The binder covered a largely helical surface of the CipC-like antibiotic response protein from Cytospora, where a strip of small and hydrophobic residues ran between charged side chains, with loops at either end. All structures and binding effects described here were computed, so however plausible, they remain unmeasured predictions.

Target sequence: MVFGFGESKDARDQVYDGQPHEGHTSHELIGSAAGFEAVRLWEKKQREEGKPVEHSTAKELIAAAAGFEVDKLIETKGLDFVDREKAKHQAKRQAEELYNQQYGEREQFHPDHEGPREFQGY

Starting binder sequence: SKSERKKLIKRLRKFADRAIQSMTEEADKYIRVLKRQLEASEDVSEPKADAVVKNVREEMDSAIDFKREQFEKAIDELEKAAQ

The two are predicted to dock like this:
């Protein structure tokens, strides 16, 4: 199951700003947090310097970014107990779904298109 | 036990190698797609594209190197504790 923007934002804040504990931390939570963050950071770069991006290219970039972000989280937060492959699968699914929810109705990603409200404030 | 500690160190080394490989694979994929995107762009000169790729590669490599250093430190501490 993948989350919407509000729930994945909550997951991101819980994981990145908190101290994840083995009893409350799952591959779904880590993956949802990382997926949100991957899209947020990718989009920020695109709006600073980017050009329009075809959906397929954008999805390839955010999927790789999501996988990388899971790897960073597991290592920086000491989450060895989390299933890395399941977390990465979840993060890539989460990132793609968030991208589709925000930009899927457009012909392609464009830096001038309105971004998610949930990405503000970071 | 000395035997159990050696097994733990071996497992940590395997875990570290897999983690570093995983990060590297994702970074390499991102860079490949980024290069393809920039090559298709009419407004980006080759020197500009090279600079963008280099900057992103450096950021990702920095995260990987930091983590590699953390693994090496943890393994070194375990080996010293076994003395």
């Amino acid at each position: 199951m993948v989350f919407g923007f509000g729930e994945s934002k909550d997951a991101r804040d819980q994981v990145y700003d908190g101290q994840p504990h083995e009893g409350h931390t799952s591959h779904e939570l880590i993956g949802s947090a990382a997926g949100f963050e991957a899209v947020r950071l990718w989009e920020k770069k695109q709006r600073e310097e980017g050009k329009p991006v075809e959906h397929s290219t954008a999805k390839e970039l955010i999927a790789a970014a999501a996988g990388f972000e899971v790897d960073k989280l597991i290592e920086t937060k000491g989450l060895d107990f989390v299933d890395r492959e399941k977390a990465k699968h979840q993060a890539k699914r989460q990132a793609e779904e968030l991208y589709n929810q925000q930009y899927g109705e457009r012909e392609q990603f464009h830096p001038d298109h309105e971004g998610p409200r949930e990405f503000q404030g970071y | 036990s000395k035997s159990e500690r050696k097994k733990l160190i071996k497992r940590l080394r395997k875990f570290a190698d897999r983690a570093i490989q995983s990060m590297t694979e994702e970074a390499d994929k991102y860079i490949r797609v980024l290069k393809r995107q920039l090559e298709a762009s009419e407004d980006v000169s080759e020197p500009k594209a090279d600079a963008v790729v280099k900057n992103v590669r450096e950021e990702m490599d920095s995260a990987i190197d930091f983590k590699r250093e953390q693994f090496e430190k943890a393994i070194d501490e375990l080996e010293k504790a076994a003395q």

The 83-residue minibinder laid its first helix along this strip, while its second helix helped surround the target's Phe68. Each round was compared with the reference, the best design up to that point.

In round 1, changing threonine 24 to isoleucine appeared to compromise predicted binding severely. This first-helix threonine had no lasting contact with the target, yet the variant could not be placed reliably. The contacts did not explain the loss.

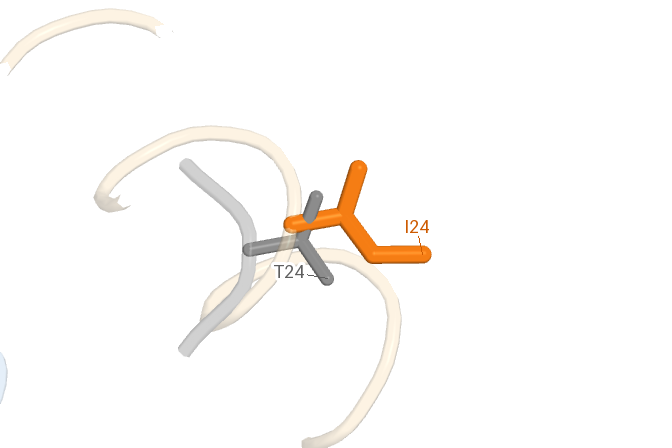
Threonine 24 to isoleucine is overlaid on the earlier pose, old side chain gray and new orange, with no target residue (otherwise blue) near enough to draw. The close-ups each come from a single predicted structure, whose polar contacts are dashed; only those that persist from model to model count as bonds in the text.

Round 2 examined glutamate 26 to lysine. Predicted binding was greatly diminished. The glutamate, on the first helix, had rested against target Gly67 and Phe68 and formed salt bridges with target Lys88 and Lys92. Reversing its charge probably turned that attraction into repulsion, outweighing any benefit from the target's nearby Asp71.

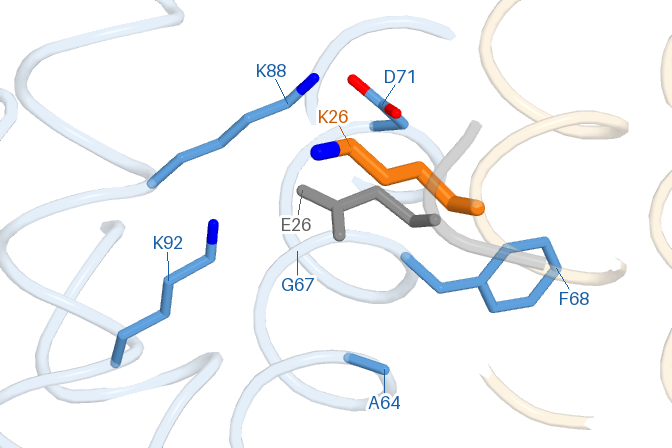
Glutamate 26 to lysine is shown with target Phe68, Asp71, Lys88 and Lys92.

Round 3, methionine 23 to aspartate with tyrosine 30 to phenylalanine, was likely a major setback. The methionine had lain against target Phe68 and Asp71, and the tyrosine against target Trp42, Leu61, Ala64 and Ala65. Aspartate plausibly suited neither an aromatic nor an acidic neighbor, although the missing tyrosine hydroxyl could also have mattered.

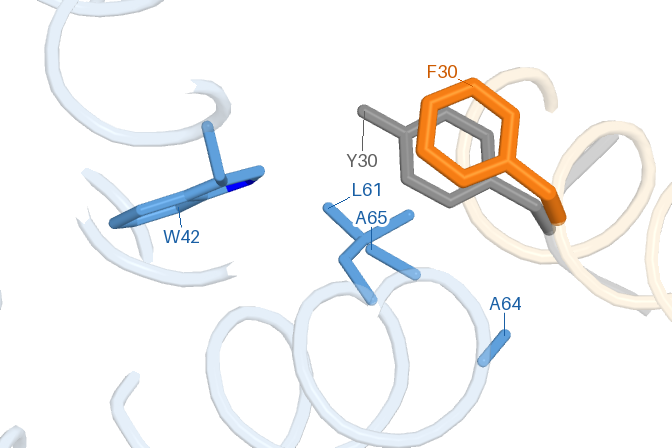
Tyrosine 30 to phenylalanine is overlaid beside target Trp42, Leu61, Ala64 and Ala65.

In round 4, glutamate 26 to isoleucine with alanine 27 to tryptophan appeared to weaken modelled binding sharply. Isoleucine could form no salt bridges, and tryptophan may have been too large for the alanine's place against target Phe68. Their effects could not be separated.

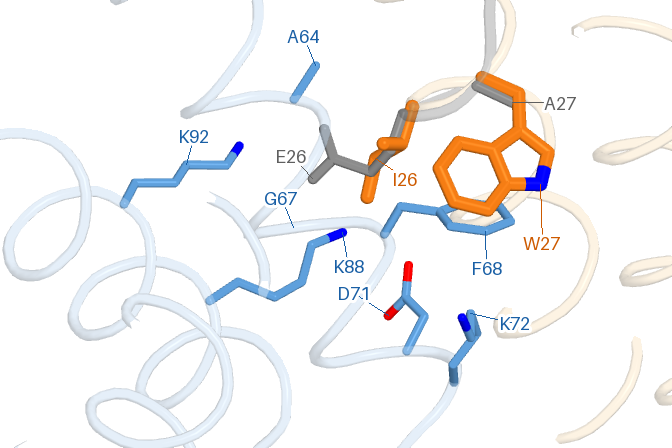
Glutamate 26 to isoleucine and alanine 27 to tryptophan are overlaid near target Phe68, Lys88 and Lys92.

Round 5 tested glutamate 26 to arginine. Predicted binding fell steeply, and no dependable arrangement of the complex emerged. Like lysine, arginine presumably brought positive charge too close to the target's Lys88 and Lys92.

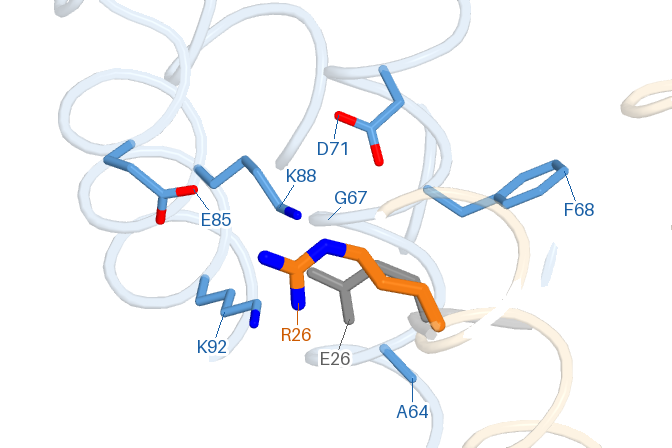
Glutamate 26 to arginine is overlaid near target Asp71, Lys88 and Lys92.

Round 6, lysine 29 to alanine with aspartate 43 to leucine, was probably a large step backward. The lysine had touched target Ala64, while the aspartate, in a binder loop, had paired with target Lys51. Losing either contact may have cost more than was gained by removing a positive charge near target Lys92.

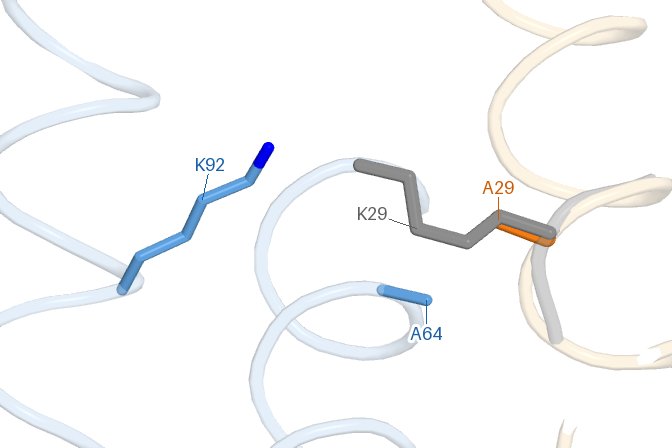
Lysine 29 to alanine is overlaid beside target Ala64 and Lys92.

In round 7, phenylalanine 15 to aspartate with serine 22 to aspartate appeared to damage predicted binding badly. The phenylalanine had leaned on target Asp80, and the serine had hydrogen-bonded to target Asp71 and Lys88. Each change thus put an acid near another acid, suggesting repulsion at either site.

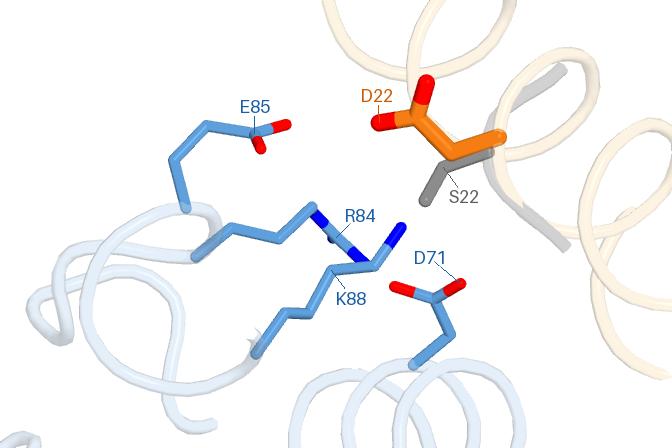
Serine 22 to aspartate is overlaid near target Asp71, Arg84, Glu85 and Lys88.

Round 8 examined arginine 18 to serine with glutamate 26 to serine. Computed binding was much reduced. Neither residue at binder position 18 engaged the target steadily. The new Ser26 touched target Phe68 and hydrogen-bonded to target Asp71, but the bridges to target Lys88 and Lys92 vanished, as did that between binder Asp43 and target Lys51. The hydrogen bond apparently could not compensate.

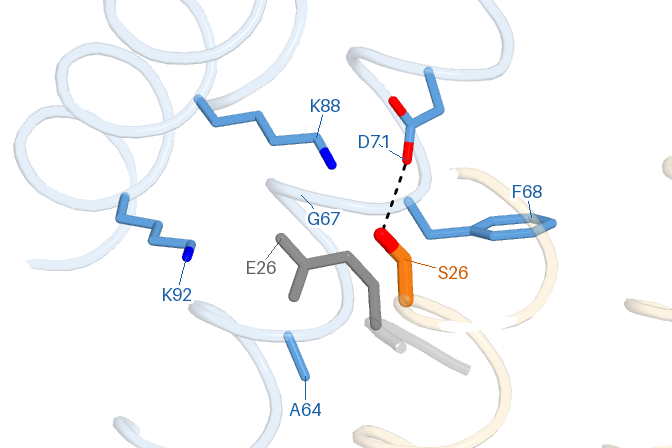
Glutamate 26 to serine is shown with target Phe68, Asp71, Lys88 and Lys92.

Round 9, arginine 18 to tyrosine with lysine 29 to histidine, was likely a severe setback. Both changes replaced flexible, charged side chains on the first helix with rings. Only the lysine had made steady contact, with target Ala64, and without a trustworthy model of the complex the cause remained unclear.

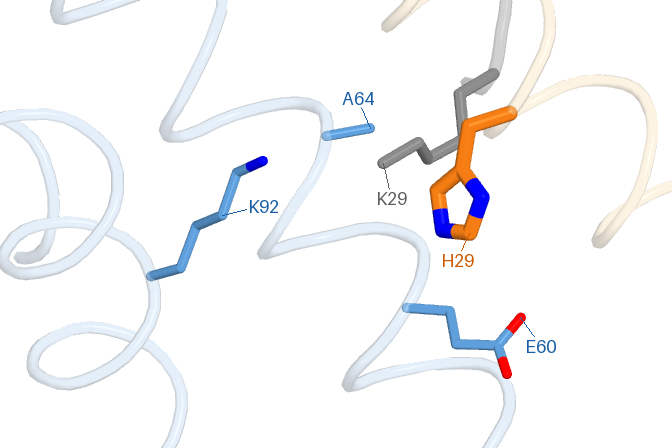
Lysine 29 to histidine is shown with target Glu60, Ala64 and Lys92.

In round 10, arginine 5 to threonine with serine 41 to glutamine appeared to boost predicted binding. Binder position 5 had no steady contact before or after. In the binder's loop, however, glutamine reached where serine had not, lying against target Lys51 and hydrogen-bonding to the backbone of target Pro52. That reach was a plausible explanation, though neither change was tested alone. Both were carried into the new reference.

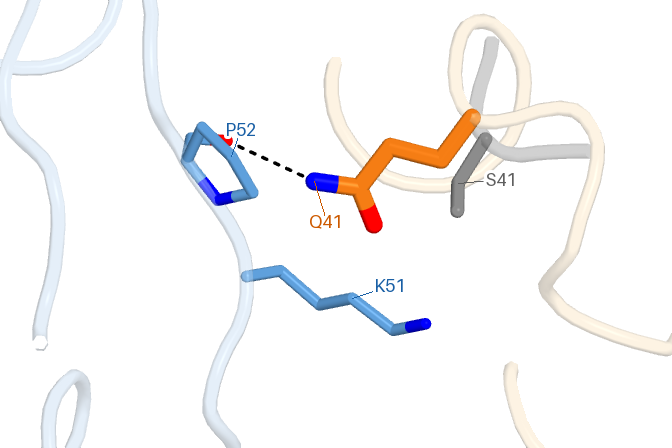
Serine 41 to glutamine is shown with target Lys51 and Pro52.

Round 11 tested leucine 34 to isoleucine. Predicted binding was strongly diminished. The first-helix leucine had only grazed target Leu61, and isoleucine met it more fully. However, binder Glu26 lost its packing against target Lys88, and binder Gln41 lost its backbone hydrogen bond to the target. Closer contact at one point may have shifted the helix elsewhere.

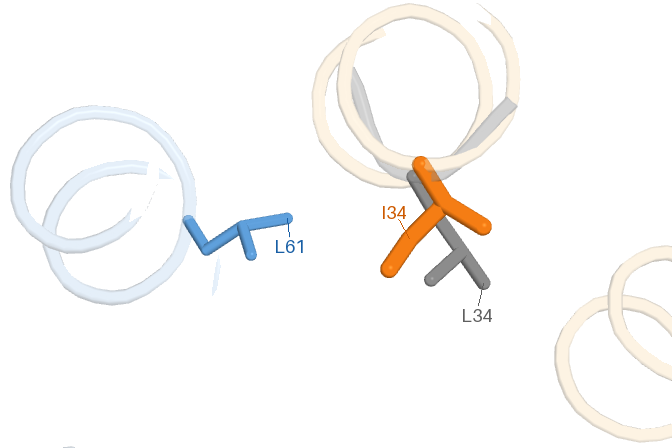
Leucine 34 to isoleucine is shown with target Leu61.

Round 12, leucine 34 to valine, was likely a heavy loss, leaving the binder's placement uncertain. Valine and isoleucine both branch next to the backbone, so this helical site near target Leu61 may have needed leucine's shape as well as its hydrophobicity.

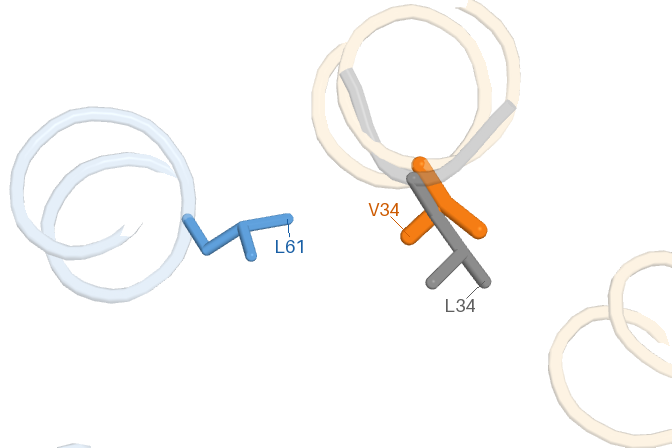
Leucine 34 to valine is shown with target Leu61.

In round 13, methionine 23 to leucine with glutamate 59 to proline appeared roughly neutral for predicted binding. Leucine kept the contacts with target Phe68 and Asp71, though not Lys72, and proline removed the second helix's salt bridge to target Lys45. Binder Phe15 gained contact with target Glu75, while binder Gln37 and Gln41 slipped from the target's loop at Lys51 to Val53. The contacts did not show why these losses cost so little. Neither change was kept.

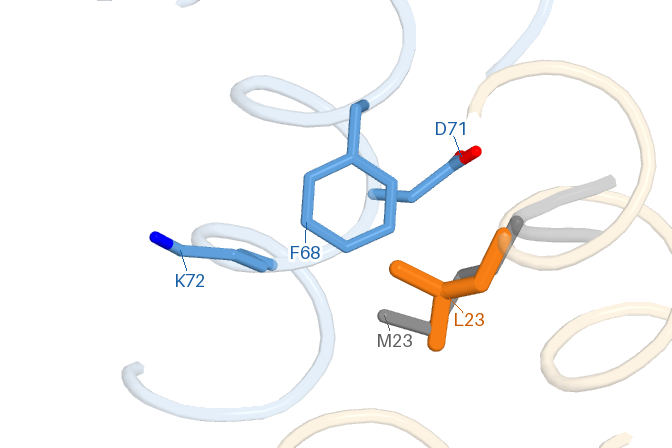
Methionine 23 to leucine is shown with target Phe68, Asp71 and Lys72.

Round 14 examined tyrosine 30 to asparagine. Modelled binding dropped sharply. The ring had covered the hydrophobic patch of target Trp42, Leu61, Ala64 and Ala65, which a short, polar amide probably could not fill.

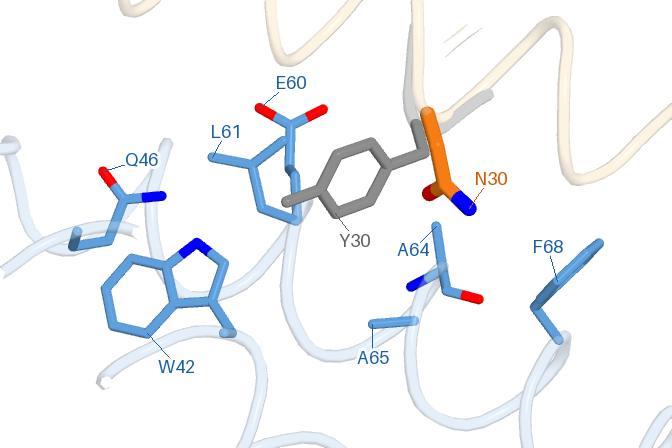
Tyrosine 30 to asparagine is overlaid near target Trp42, Leu61, Ala64 and Ala65.

Round 15, tyrosine 30 to asparagine with phenylalanine 71 to leucine, was likely a serious setback. The phenylalanine, on the second helix, had touched target Glu75. Because the asparagine alone had already caused a large predicted loss, little could be learned about the leucine.

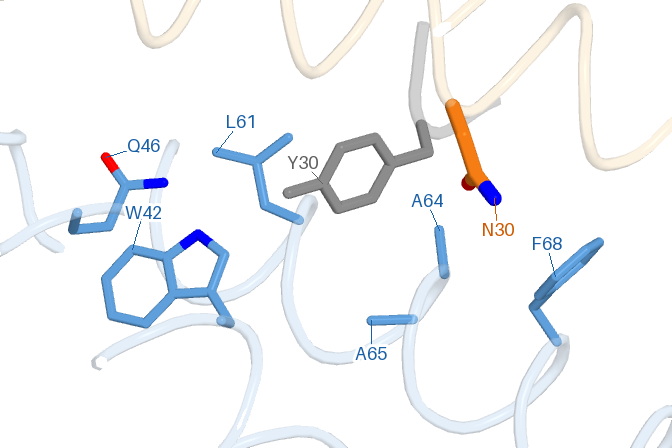
Tyrosine 30 to asparagine is overlaid beside target Trp42, Gln46, Leu61 and Phe68.

In round 16, alanine 27 to proline appeared to compromise computed binding greatly. The alanine had sat against target Phe68. Proline lacks the backbone hydrogen that helical bonding requires, and probably distorted the first helix in the middle of the interface.

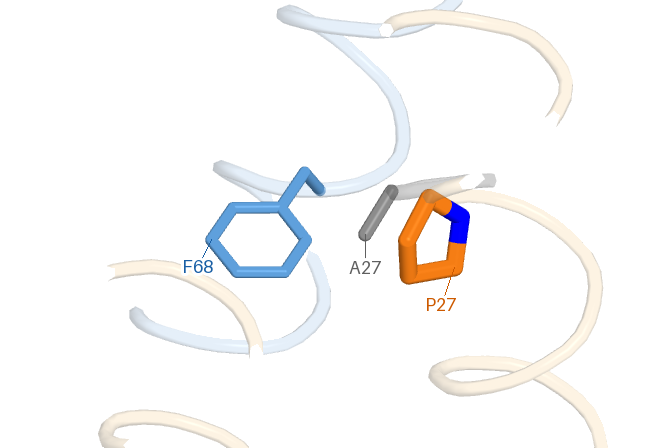
Alanine 27 to proline is overlaid beside target Phe68.

Round 17 tested leucine 8 to lysine. Predicted binding was enhanced. The leucine, early in the first helix, had made no stable contact, whereas lysine lay against target Leu79. Binder Phe15 gained contact with target Ile74, and binder Lys67 left target Glu75 to hydrogen-bond with the target backbone at Lys72 and Ile74, although binder Glu26 lost its packing against target Lys88. Lysine may have suited this edge by offering a hydrocarbon stem while keeping its charge in water. The variant became the reference.

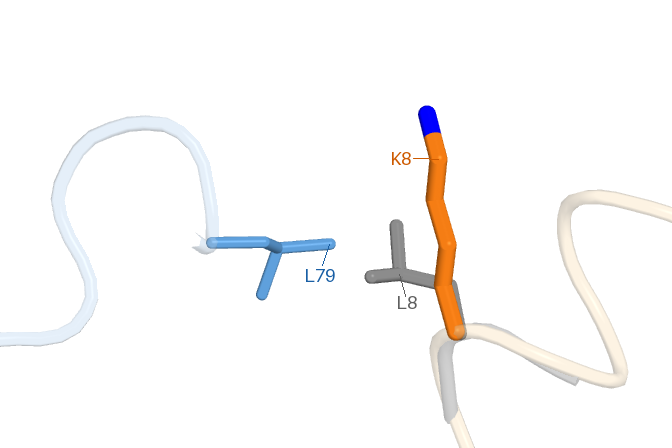
Leucine 8 to lysine is shown with target Leu79, the old binder laid onto the new pose.

Round 18, lysine 8 to arginine, was likely a wash. Arginine also rested on target Leu79, suggesting that either long, basic side chain could serve, although binder Gln37 lost contact with target Val53. Lysine was retained.

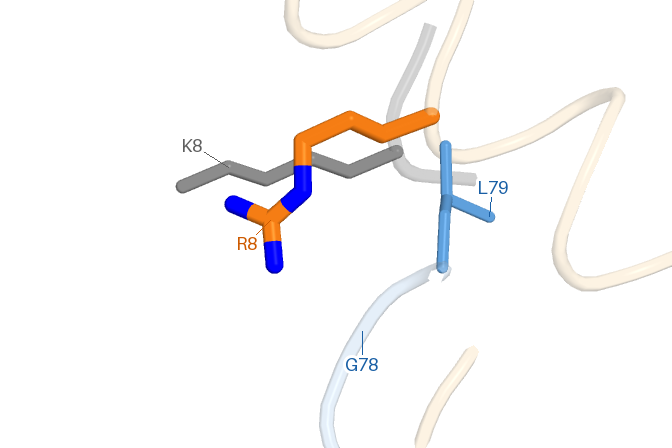
Lysine 8 to arginine is shown with target Gly78 and Leu79.

The best design therefore came from round 17, combining arginine 5 to threonine, leucine 8 to lysine and serine 41 to glutamine. Its interface was modelled with confidence, and it was predicted to bind far better than the starting design.

Final binder sequence: SKSETKKKIKRLRKFADRAIQSMTEEADKYIRVLKRQLEAQEDVSEPKADAVVKNVREEMDSAIDFKREQFEKAIDELEKAAQ

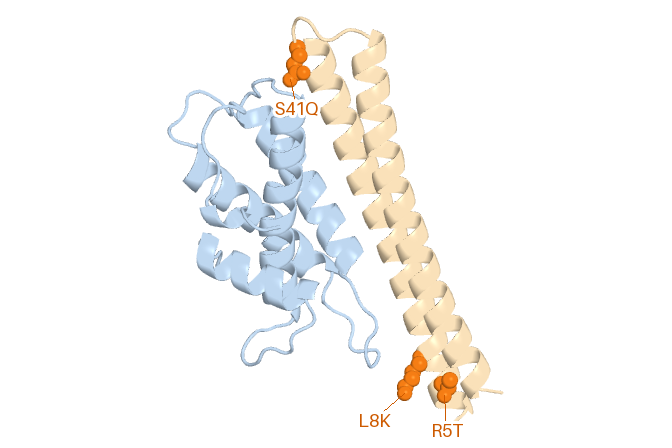
The final complex is shown with the target pale blue, the binder pale orange and the changed side chains as orange spheres.

The predictions favored an unbroken first helix carrying glutamate at position 26, facing target Lys88 and Lys92, and tyrosine at 30, covering the patch around target Trp42 and Leu61. Against target Phe68 they favored a small residue at binder position 27 and a hydrophobic one at 23, supported by the binder's Met60, Ala63 and Ile64, which were never varied. At the edges they favored long side chains that reached the target's loops: lysine or arginine at binder position 8 and, less certainly, glutamine at 41. They argued against positive charge at binder position 26, proline at 27, asparagine at 30, isoleucine at 24 and isoleucine or valine at 34. Paired changes also cast doubt on aspartate at 15, 22 or 23, close to the target's own acids.